The target is a MafI family immunity protein from Actinomycetes.

Target sequence: MDSRQLHAAVLSLLAESPVTRDEVRADVQELVAAGEVELAFDTMCSWIFDDQLEIEHDHHVRLVALGEALGDTTSAPRLSELVRNHV

Starting antibody Fv, with heavy and light chains each numbered sequentially: VH: QVQLVESGPGRVKPSQTLSLTCTVSGDSVSRRKLAWNWIRQPAGKELEWIGRIYSTGFAFYNPSLKSRVTISVDRSKNEFSLTLNSVTAADTAVYFCGRSKLTKYLDYWGQGTLVTVSS VL: AIQMTQSPSTLSASVGDRVTITCRASQDIDYLLAWYQQKPGKAPKLLIYDASTLQSGVPTRFSGSGSGTEFTLTISSLQPDDFASYYCQQYLSRYTFGRGTKVEIK

Computed backbone of the complex, before any changes:
């Protein structure tokens, strides 16, 4: 994926995410605007985990795939316990 | 064991530039998912967050100081630095460096260094 | 900016006393509050994060409670090692700190 595609992917996942804190959303958006896509992804995933926010299965699959494209194989996979209807 | 140590001159003349370095041991300034912060405390006043820097070199600043402050990272020396321009007596404070988990709480601090702004 | 109001500014207490320090946020910060201890000439030390979670290695006589805008640090039985300054800090948006509470020997 090129840089524009990575930017768009992070913003799309943020918009569809359960992250509701305006301060956090603004931080992620600012990082993307600064070209810090990896940091934006890390920040978004860290808040999903720490706030224990439920995510849809398809959303989780997309987070894992984007993490792999950004070279992060830990942030999104650890969110598996937060997938809606996880056992 | 993670340690952070501030260093720099103890005295700076008004209108000049304050420069400090934080040396990190037991950890790396290059670690993704960590951030490196500067905090200060003037005598008898509140702790004031100055800003933070990430391993990528991207920095966030306190809006009240943003026009005068620069934070930088030197990965080869495992250090990060503070530059504060055009200092006045109001910038006299103990300056601390600190490690955070991205934007969250500070789990390690330096013991601080006093910087006095005087003629 | 989110203002943190900490009280009292100074507290005199004896070994064995129950000590309570309060911190108020100017807006709802949920649970995003940390408590630090600092002794003269020493680095500040994280005691509690997320309002009530004890940092590893911190004695269980320390506890934190609260959410939203009102937070409390409690030392259940004050020990000689606990005479220090204590600071709260919010991390919802940037960082802002309380002015500190100095706990002194009575």
């Amino acid at each position: 994926m090129d840089s524009r595609q990575l930017h768009a992917a992070v913003l799309s996942l943020l918009a569809e995410s359960p992250v509701t804190r305006d301060e956090v959303r603004a931080d992620v958006q600012e990082l993307v605007a600064a070209g810090e896509v990896e940091l934006a992804f890390d920040t978004m995933c860290s808040w999903i985990f720490d706030d224990q926010l439920e995510i849809e299965h398809d959303h989780h699959v997309r987070l894992v795939a984007l993490g792999e494209a950004l070279g992060d194989t830990t942030s999104a996979p650890r969110l598996s316990e937060l997938v809606r209807n996880h056992v | 064991q993670v340690q952070l140590v501030e260093s720099g001159p103890g005295r700076v003349k008004p209108s000049q530039t304050l420069s400090l370095t934080c040396t990190v041991s037991g950890d790396s300034v290059s670690r993704r998912k960590l951030a490196w912060n500067w905090i200060r405390q003037p005598a008898g006043k509140e702790l004031e967050w100055i800003g933070r820097i990430y391993s990528t070199g991207f920095a966030f600043y306190n809006p009240s100081l943003k026009s005068r402050v620069t934070i930088s990272v030197d990965r080869s020396k495992n250090e990060f630095s503070l530059t504060l321009n055009s200092v006045t007596a109001a910038d006299t404070a103990v300056y601390f460096c600190g490690r955070s988990k991205l934007t969250k709480y500070l789990d390690y601090w330096g013991q601080g260094t006093l910087v006095t702004v005087s003629s | 900016a989110i203002q943190m109001t900490q009280s009292p500014s100074t507290l005199s207490a004896s070994v064995g006393d129950r000590v309570t320090i309060t911190c108020r946020a100017s807006q709802d910060i949920d649970y995003l509050l940390a408590w630090y201890q600092q002794k003269p000439g020493k680095a500040p030390k994280l005691l509690i994060y997320d309002a009530s979670t004890l940092q590893s290695g911190v004695p269980t006589r320390f506890s934190g409670s609260g959410s939203g805008t009102e937070f409390t640090l409690t030392i259940s039985s004050l020990q000689p090692d606990d005479f220090a300054s204590y600071y709260c800090q919010q991390y919802l948006s940037r960082y802002t700190f309380g002015r500190g509470t100095k706990v002194e020997i009575k």

Every structure and binding effect here is computed, so however plausible it looks, none has been measured.

## Variant 1: heavy F58L, light Y91L

Problem: Heavy Phe58, in CDR-H2, rests on the target's Leu31, Ala34 and Glu36, while light Tyr91, in CDR-L3, grazes target Trp47. Would two leucines change predicted binding relative to the starting design, our reference?

Solution: Yes, it becomes far weaker, and no reliable pose emerges. Leucine may cover the Leu31 patch less well than a flat ring, though either edit could be responsible.

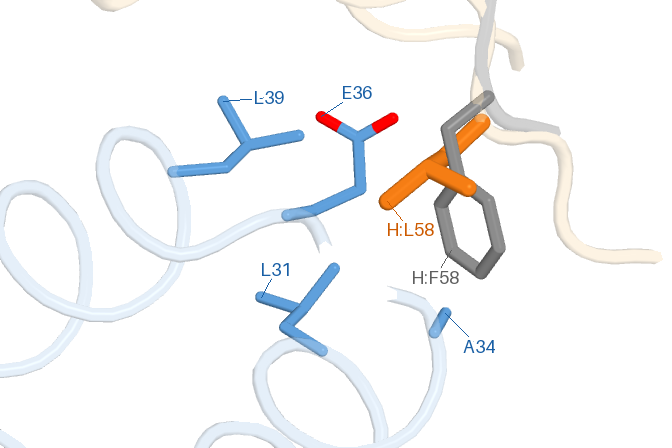
Heavy F58L overlaid on the earlier pose near target Leu31, Ala34 and Glu36, with the old side chain gray, the new orange and target residues blue. Only one of the repeated predictions is pictured each time, with dashes for its possible hydrogen bonds; some don't hold up in repeat predictions, and the text doesn't count them.

## Variant 2: heavy F60I, K101R

Problem: Heavy Phe60, in CDR-H2, lies against target Glu30, and heavy Lys101, in CDR-H3, brushes target Asp50. Do these edits help the modelled antibody stick?

Solution: Yes, predicted binding improves, making this the reference. Ile60 and Arg101 only skim those same partners, and heavy Lys104 stops packing against Asp50, so the contacts leave the gain unexplained.

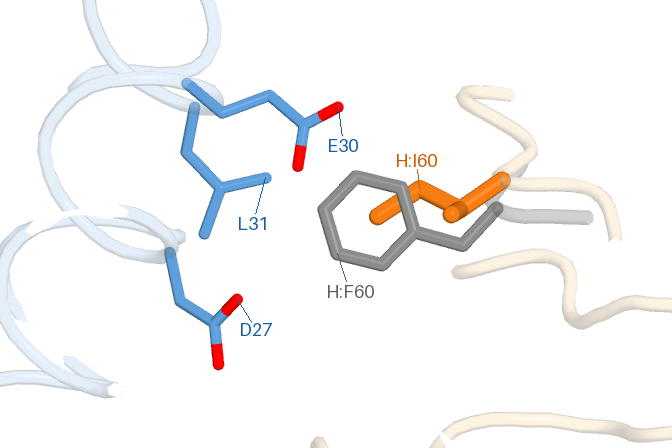
Heavy F60I beside target Asp27, Glu30 and Leu31.

## Variant 3: heavy T56D, light L92P

Problem: Heavy Thr56, in CDR-H2, hydrogen-bonds to target Glu36 and touches Leu39. Light Leu92, in CDR-L3, leans on target Glu23. Do the edits compromise predicted recognition?

Solution: Yes, severely, leaving no trustworthy pose. Aspartate could repel Glu36, and proline could distort the light-chain loop.

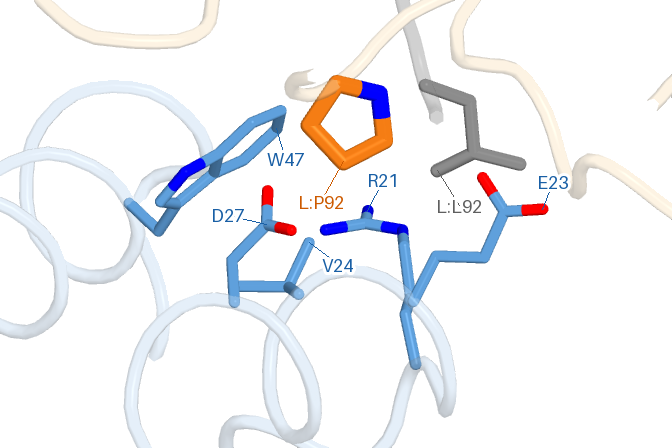
Light L92P among target Arg21, Glu23, Val24, Asp27 and Trp47.

## Variant 4: heavy T103D, light S93Y

Problem: Heavy Thr103, in CDR-H3, barely reaches target Asp27 and Trp47. Light Ser93, in CDR-L3, touches target Glu23. Which way, if any, does computed binding move?

Solution: Upward, and both edits join the reference. Asp103 packs against Trp47 and hydrogen-bonds to it, Tyr93 keeps the Glu23 contact, and light Arg94 gains a salt bridge to Asp27. These gains plausibly outweigh Asp103's like charge near Asp27 and some lost packing by heavy Thr56.

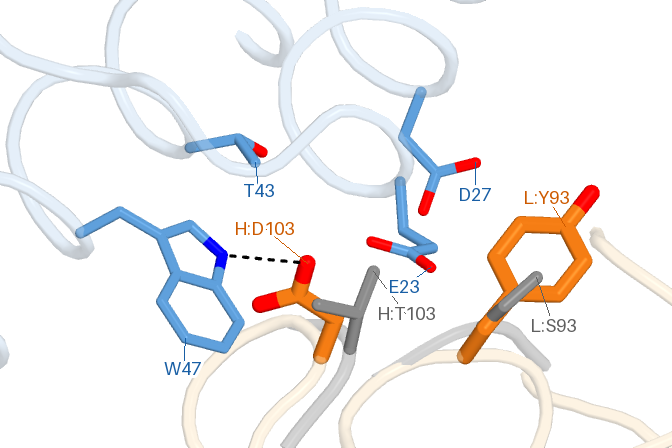
Heavy T103D and light S93Y with target Glu23, Asp27, Thr43 and Trp47.

## Variant 5: heavy Y54D, F58N

Problem: In CDR-H2, heavy Tyr54 covers target Leu39, and heavy Phe58 covers the Leu31 patch. Is predicted binding up, down or flat with smaller, polar residues?

Solution: Far down, with no convincing pose. Removing both rings probably leaves these nonpolar spots without suitable partners.

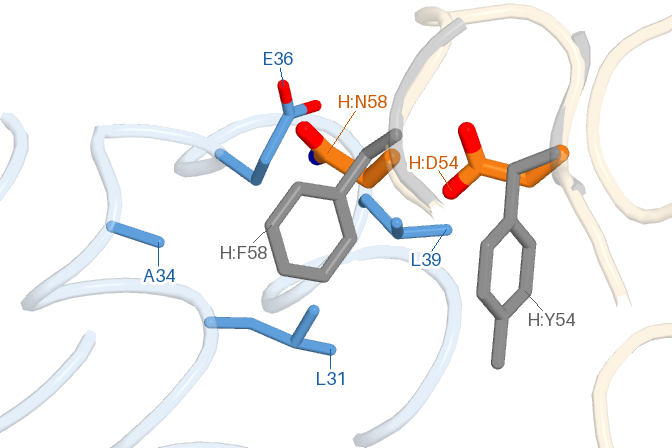
Heavy Y54D and F58N overlaid on the earlier pose near target Leu31, Ala34, Glu36 and Leu39.

## Variant 6: heavy K33Y, Y54V

Problem: Heavy Lys33, in CDR-H1, touches target Asp42, forms a salt bridge with Asp72 and hydrogen-bonds to Thr74 and Ser75. Heavy Tyr54 sits on target Leu39. Do the edits favor or disfavor the modelled complex?

Solution: They strongly disfavor it, and its geometry becomes uncertain. Tyrosine may be too bulky for lysine's polar niche, or valine too short to reach Leu39.

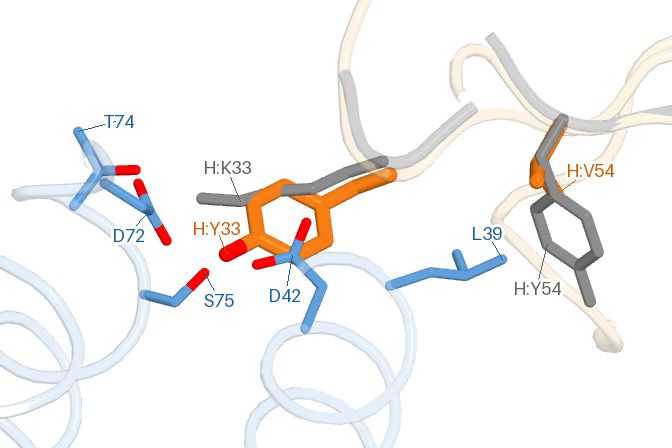
Heavy K33Y and Y54V overlaid on the earlier pose near target Leu39, Asp42, Asp72, Thr74 and Ser75.

## Variant 7: heavy K33E, light L32M

Problem: Heavy Lys33 pairs with target Asp72, and light Leu32, in CDR-L1, contacts target Arg21 and Trp47. Would this variant be expected to bind differently from the reference?

Solution: Yes, far more weakly. Glu33 holds no steady contact, probably repelled by Asp42 and Asp72. Met32 retains only Trp47, and light Tyr31 loses its hydrogen bond to the target's Asp50 backbone. New contacts from light Asp28 and Leu92 to Arg21 apparently cannot compensate.

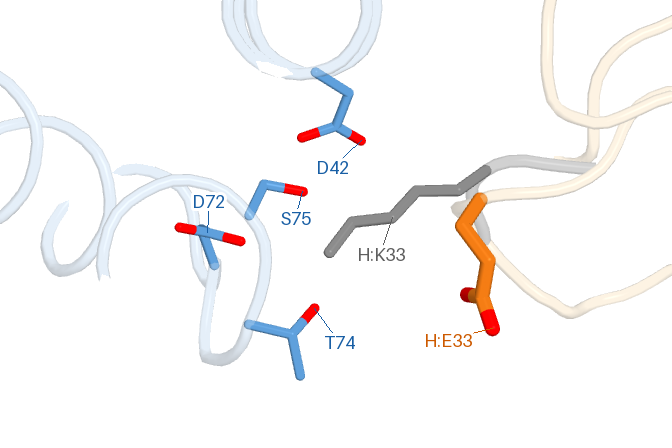
Heavy K33E facing target Asp42, Asp72, Thr74 and Ser75.

## Variant 8: heavy D103P, light Y93S

Problem: Heavy Asp103 hydrogen-bonds to target Trp47, and light Tyr93 rests on target Glu23. Do proline and serine make the modelled grip tighter?

Solution: No, predicted binding is much worse, without a dependable pose. Earlier references accommodated Ser93, so suspicion falls on proline, which cannot make that side-chain hydrogen bond and may reshape CDR-H3.

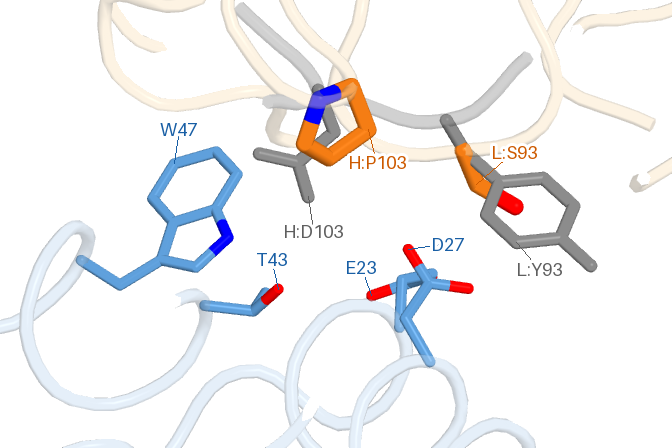
Heavy D103P and light Y93S with target Glu23, Asp27, Thr43 and Trp47.

## Variant 9: heavy T56Y, light L92I

Problem: Heavy Thr56 hydrogen-bonds to Glu36 in a target loop, and light Leu92 meets target Glu23. Does predicted recognition suffer from these edits?

Solution: Yes, badly, and no clear pose remains. Tyrosine may not fit where threonine does, though isoleucine's branching could also disturb CDR-L3.

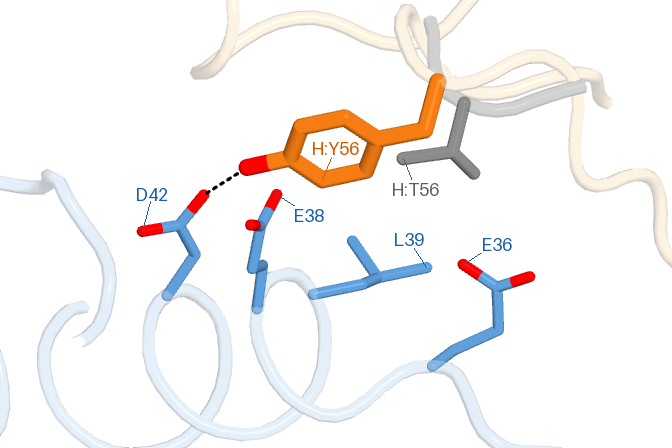
Heavy T56Y near target Glu36, Glu38, Leu39 and Asp42.

## Variant 10: heavy R32A, F58Y

Problem: Heavy Arg32, in CDR-H1, forms a salt bridge with target Asp42, touches Asp72 and hydrogen-bonds to the Leu70 backbone. Heavy Phe58 occupies the Leu31 patch. In what direction does computed binding go?

Solution: Downward. Tyr58 preserves the ring's packing, but Ala32 makes no lasting contact. Heavy Lys33 picks up a salt bridge to Asp42 while losing its hydrogen bond to target Thr74. The missing arginine is the likelier cost.

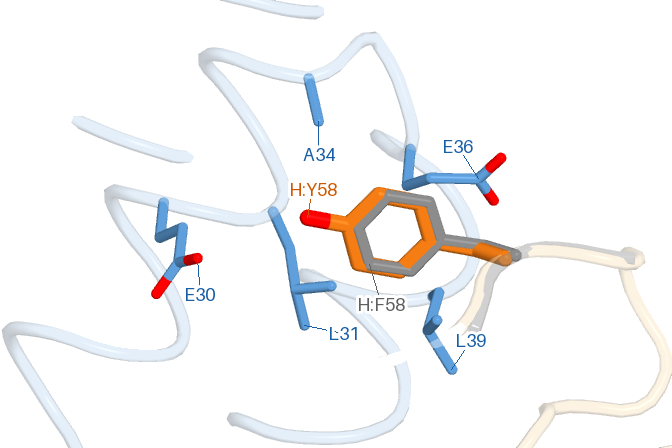
Heavy F58Y against target Glu30, Leu31, Ala34, Glu36 and Leu39.

## Variant 11: heavy Y54D, light R94S

Problem: Heavy Tyr54 packs against target Leu39, while light Arg94, in CDR-L3, forms salt bridges with target Asp27 and Glu30. Up, down or flat for predicted binding?

Solution: Sharply down, with no credible pose. Adding a negative charge and removing a positive one probably both suit this acidic surface poorly.

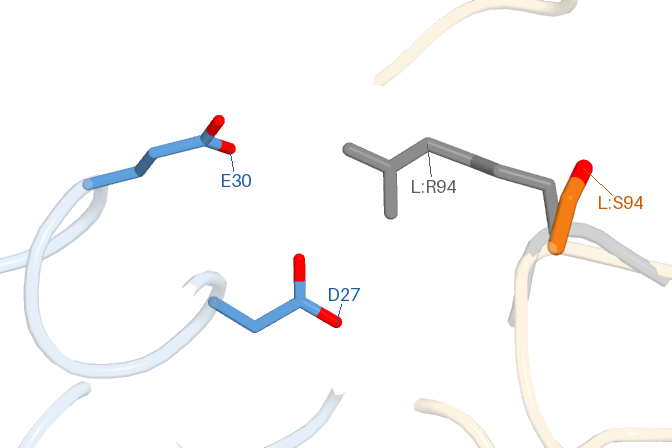
Light R94S overlaid on the earlier pose near target Asp27 and Glu30.

## Variant 12: heavy F58Y, I60F

Problem: Heavy Phe58 lies on target Leu31, Ala34 and Glu36, whereas heavy Ile60 now has no steady partner. Is complex formation predicted to be favored or disfavored?

Solution: Favored, and this becomes the reference. Tyr58 keeps the packing and adds a hydrogen bond to target Glu30, while the restored Phe60 spreads across Asp27, Glu30 and Leu31. Better coverage of this helix seems to outweigh lost light-chain contacts, including Arg94's bridge to Glu30, and heavy Arg101's approach to the like-charged target Arg78.

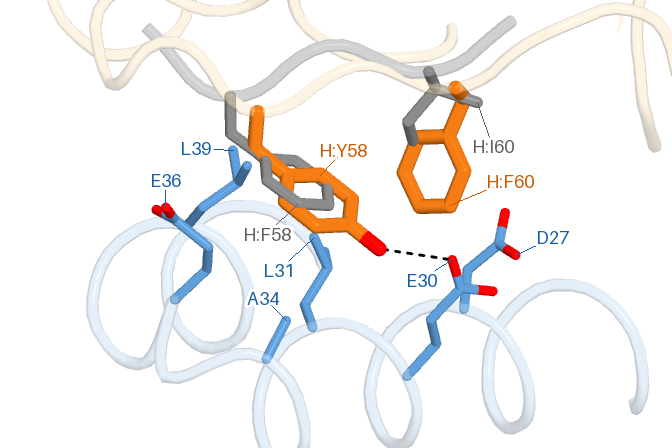
Heavy F58Y and I60F along target Asp27, Glu30, Leu31, Ala34, Glu36 and Leu39.

## Variant 13: heavy Y58S, light D30L

Problem: Heavy Tyr58 covers the Leu31 patch and bonds to target Glu30. Light Asp30, in CDR-L1, forms a salt bridge with target Arg21. Would the edits alter expected binding?

Solution: Yes, it is far weaker, and the pose is unresolved. Serine lacks the ring and leucine lacks the charge, and either loss could matter.

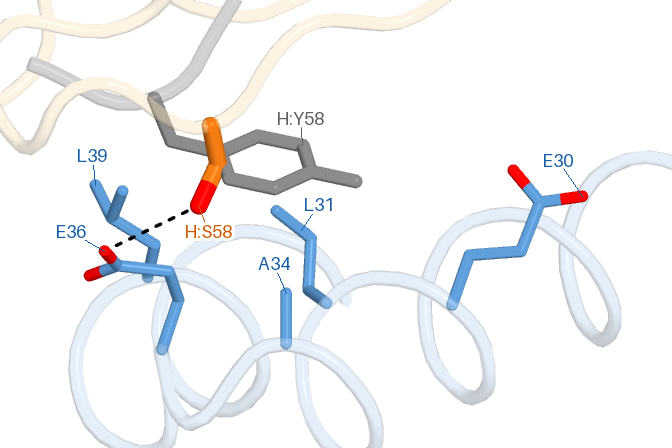
Heavy Y58S near target Glu30, Leu31, Ala34, Glu36 and Leu39.

## Variant 14: heavy T56Y, light Y93N

Problem: Heavy Thr56 touches and hydrogen-bonds to target Glu36, and light Tyr93 contacts target Glu23. Is this variant predicted to stick better?

Solution: No, much worse, with no reliable placement. T56Y has now fared poorly with different partners, which suggests crowding at position 56 without clearing Asn93.

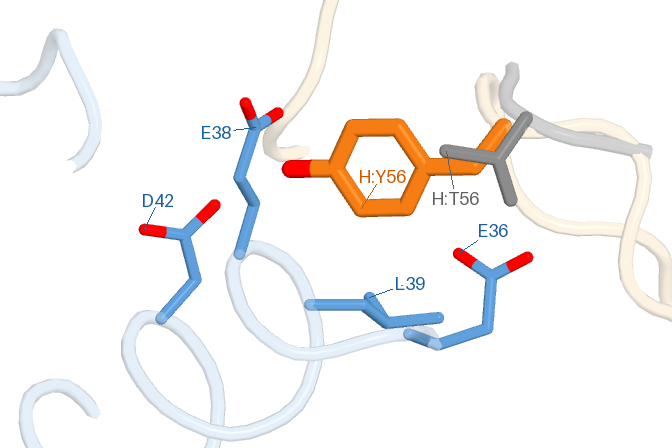
Heavy T56Y overlaid on the earlier pose near target Glu36, Glu38, Leu39 and Asp42.

## Variant 15: heavy Y58I, light Y93T

Problem: Heavy Tyr58 sits on the target's Leu31 patch, and light Tyr93 on its Glu23. Do beta-branched replacements compromise modelled recognition?

Solution: Yes, heavily, and no pose is convincing. As with leucine earlier, hydrophobicity alone may not replace a ring at position 58, although Thr93 could contribute.

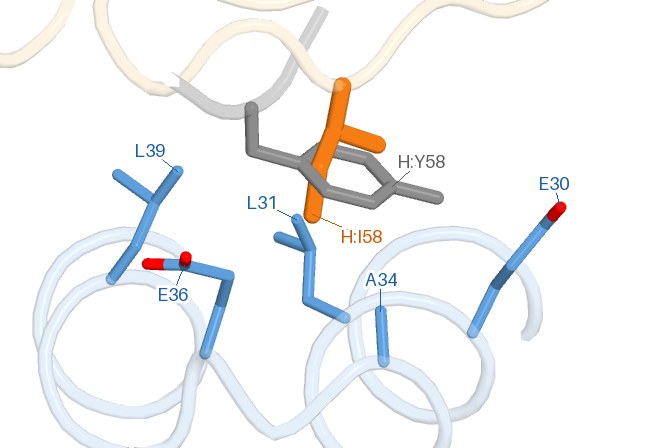
Heavy Y58I beside target Glu30, Leu31, Ala34, Glu36 and Leu39.

## Variant 16: heavy K33N, Y58F

Problem: Heavy Lys33 engages target Asp42, Asp72, Thr74 and Ser75, and heavy Tyr58 hydrogen-bonds to target Glu30. Where does predicted binding move?

Solution: It stays about level, and the reference is unchanged. Asn33 keeps only the Asp42 contact, and Phe58 packs without the hydrogen bond. New contacts may compensate: heavy Arg32 bonds to the target's Gly71 backbone, and light Leu32 regains target Arg21. Lysine's charge thus looks dispensable here.

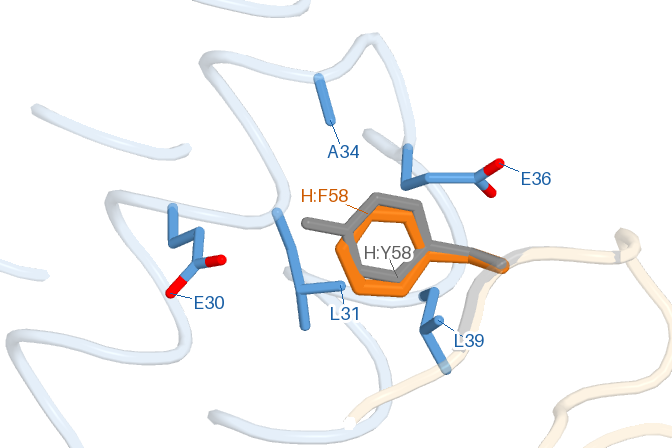
Heavy Y58F against target Glu30, Leu31, Ala34, Glu36 and Leu39.

## Variant 17: heavy T56Y, Y58D

Problem: Heavy Thr56 and Tyr58 both touch target Glu36, with Tyr58 also reaching Glu30, Leu31 and Ala34. Is computed binding up, down or flat?

Solution: Far down, with no trustworthy pose. Aspartate would put a negative charge between target glutamates, and Tyr56 may again crowd the site.

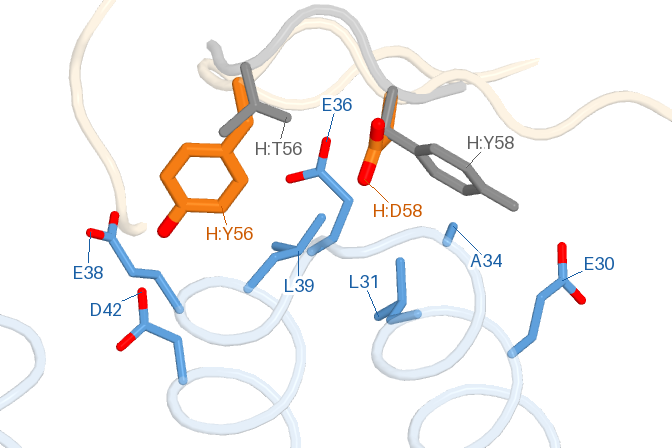
Heavy T56Y and Y58D overlaid on the earlier pose near target Glu30, Leu31, Ala34, Glu36, Glu38, Leu39 and Asp42.

## What this target wants

The best design is variant 12, with a confidently modelled interface and far better predicted binding than the start. It carries heavy F58Y, K101R and T103D, plus light S93Y.

Final sequence: VH: QVQLVESGPGRVKPSQTLSLTCTVSGDSVSRRKLAWNWIRQPAGKELEWIGRIYSTGYAFYNPSLKSRVTISVDRSKNEFSLTLNSVTAADTAVYFCGRSRLDKYLDYWGQGTLVTVSS VL: AIQMTQSPSTLSASVGDRVTITCRASQDIDYLLAWYQQKPGKAPKLLIYDASTLQSGVPTRFSGSGSGTEFTLTISSLQPDDFASYYCQQYLYRYTFGRGTKVEIK

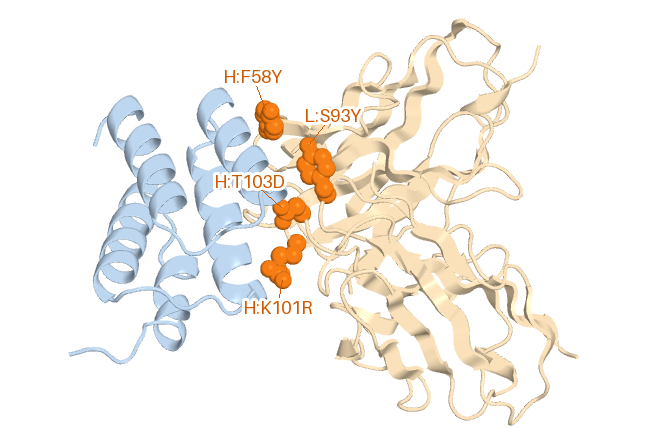
The final complex, with the target pale blue, the binder pale orange and side chains that differ from the start as orange spheres.

Because the edits came in pairs, individual preferences are inferences. The predictions favor aromatic rings in CDR-H2: heavy Tyr54 on target Leu39, tyrosine or phenylalanine at heavy 58 on Leu31 and Ala34, and heavy Phe60 alongside, though isoleucine is tolerated there. Small, neutral heavy Thr56 suits target Glu36.

They also favor positive charges facing the target's acids: heavy Arg32 at Glu38 and Asp42, heavy Arg101 and Lys104 at Asp50, and light Arg94 at Asp27. Heavy 33, near target Asp42, accepts lysine or asparagine. Acidic residues fit where they have a specific partner, as heavy Asp103 does with target Trp47 and light Asp30 with Arg21. Light Leu92 and Tyr93 cover target Glu23.

The predictions argue against nonaromatic residues at heavy 54 or 58, aspartate or tyrosine at heavy 56, glutamate or tyrosine at heavy 33, removing heavy Arg32 or light Arg94, and proline at heavy 103 or light 92.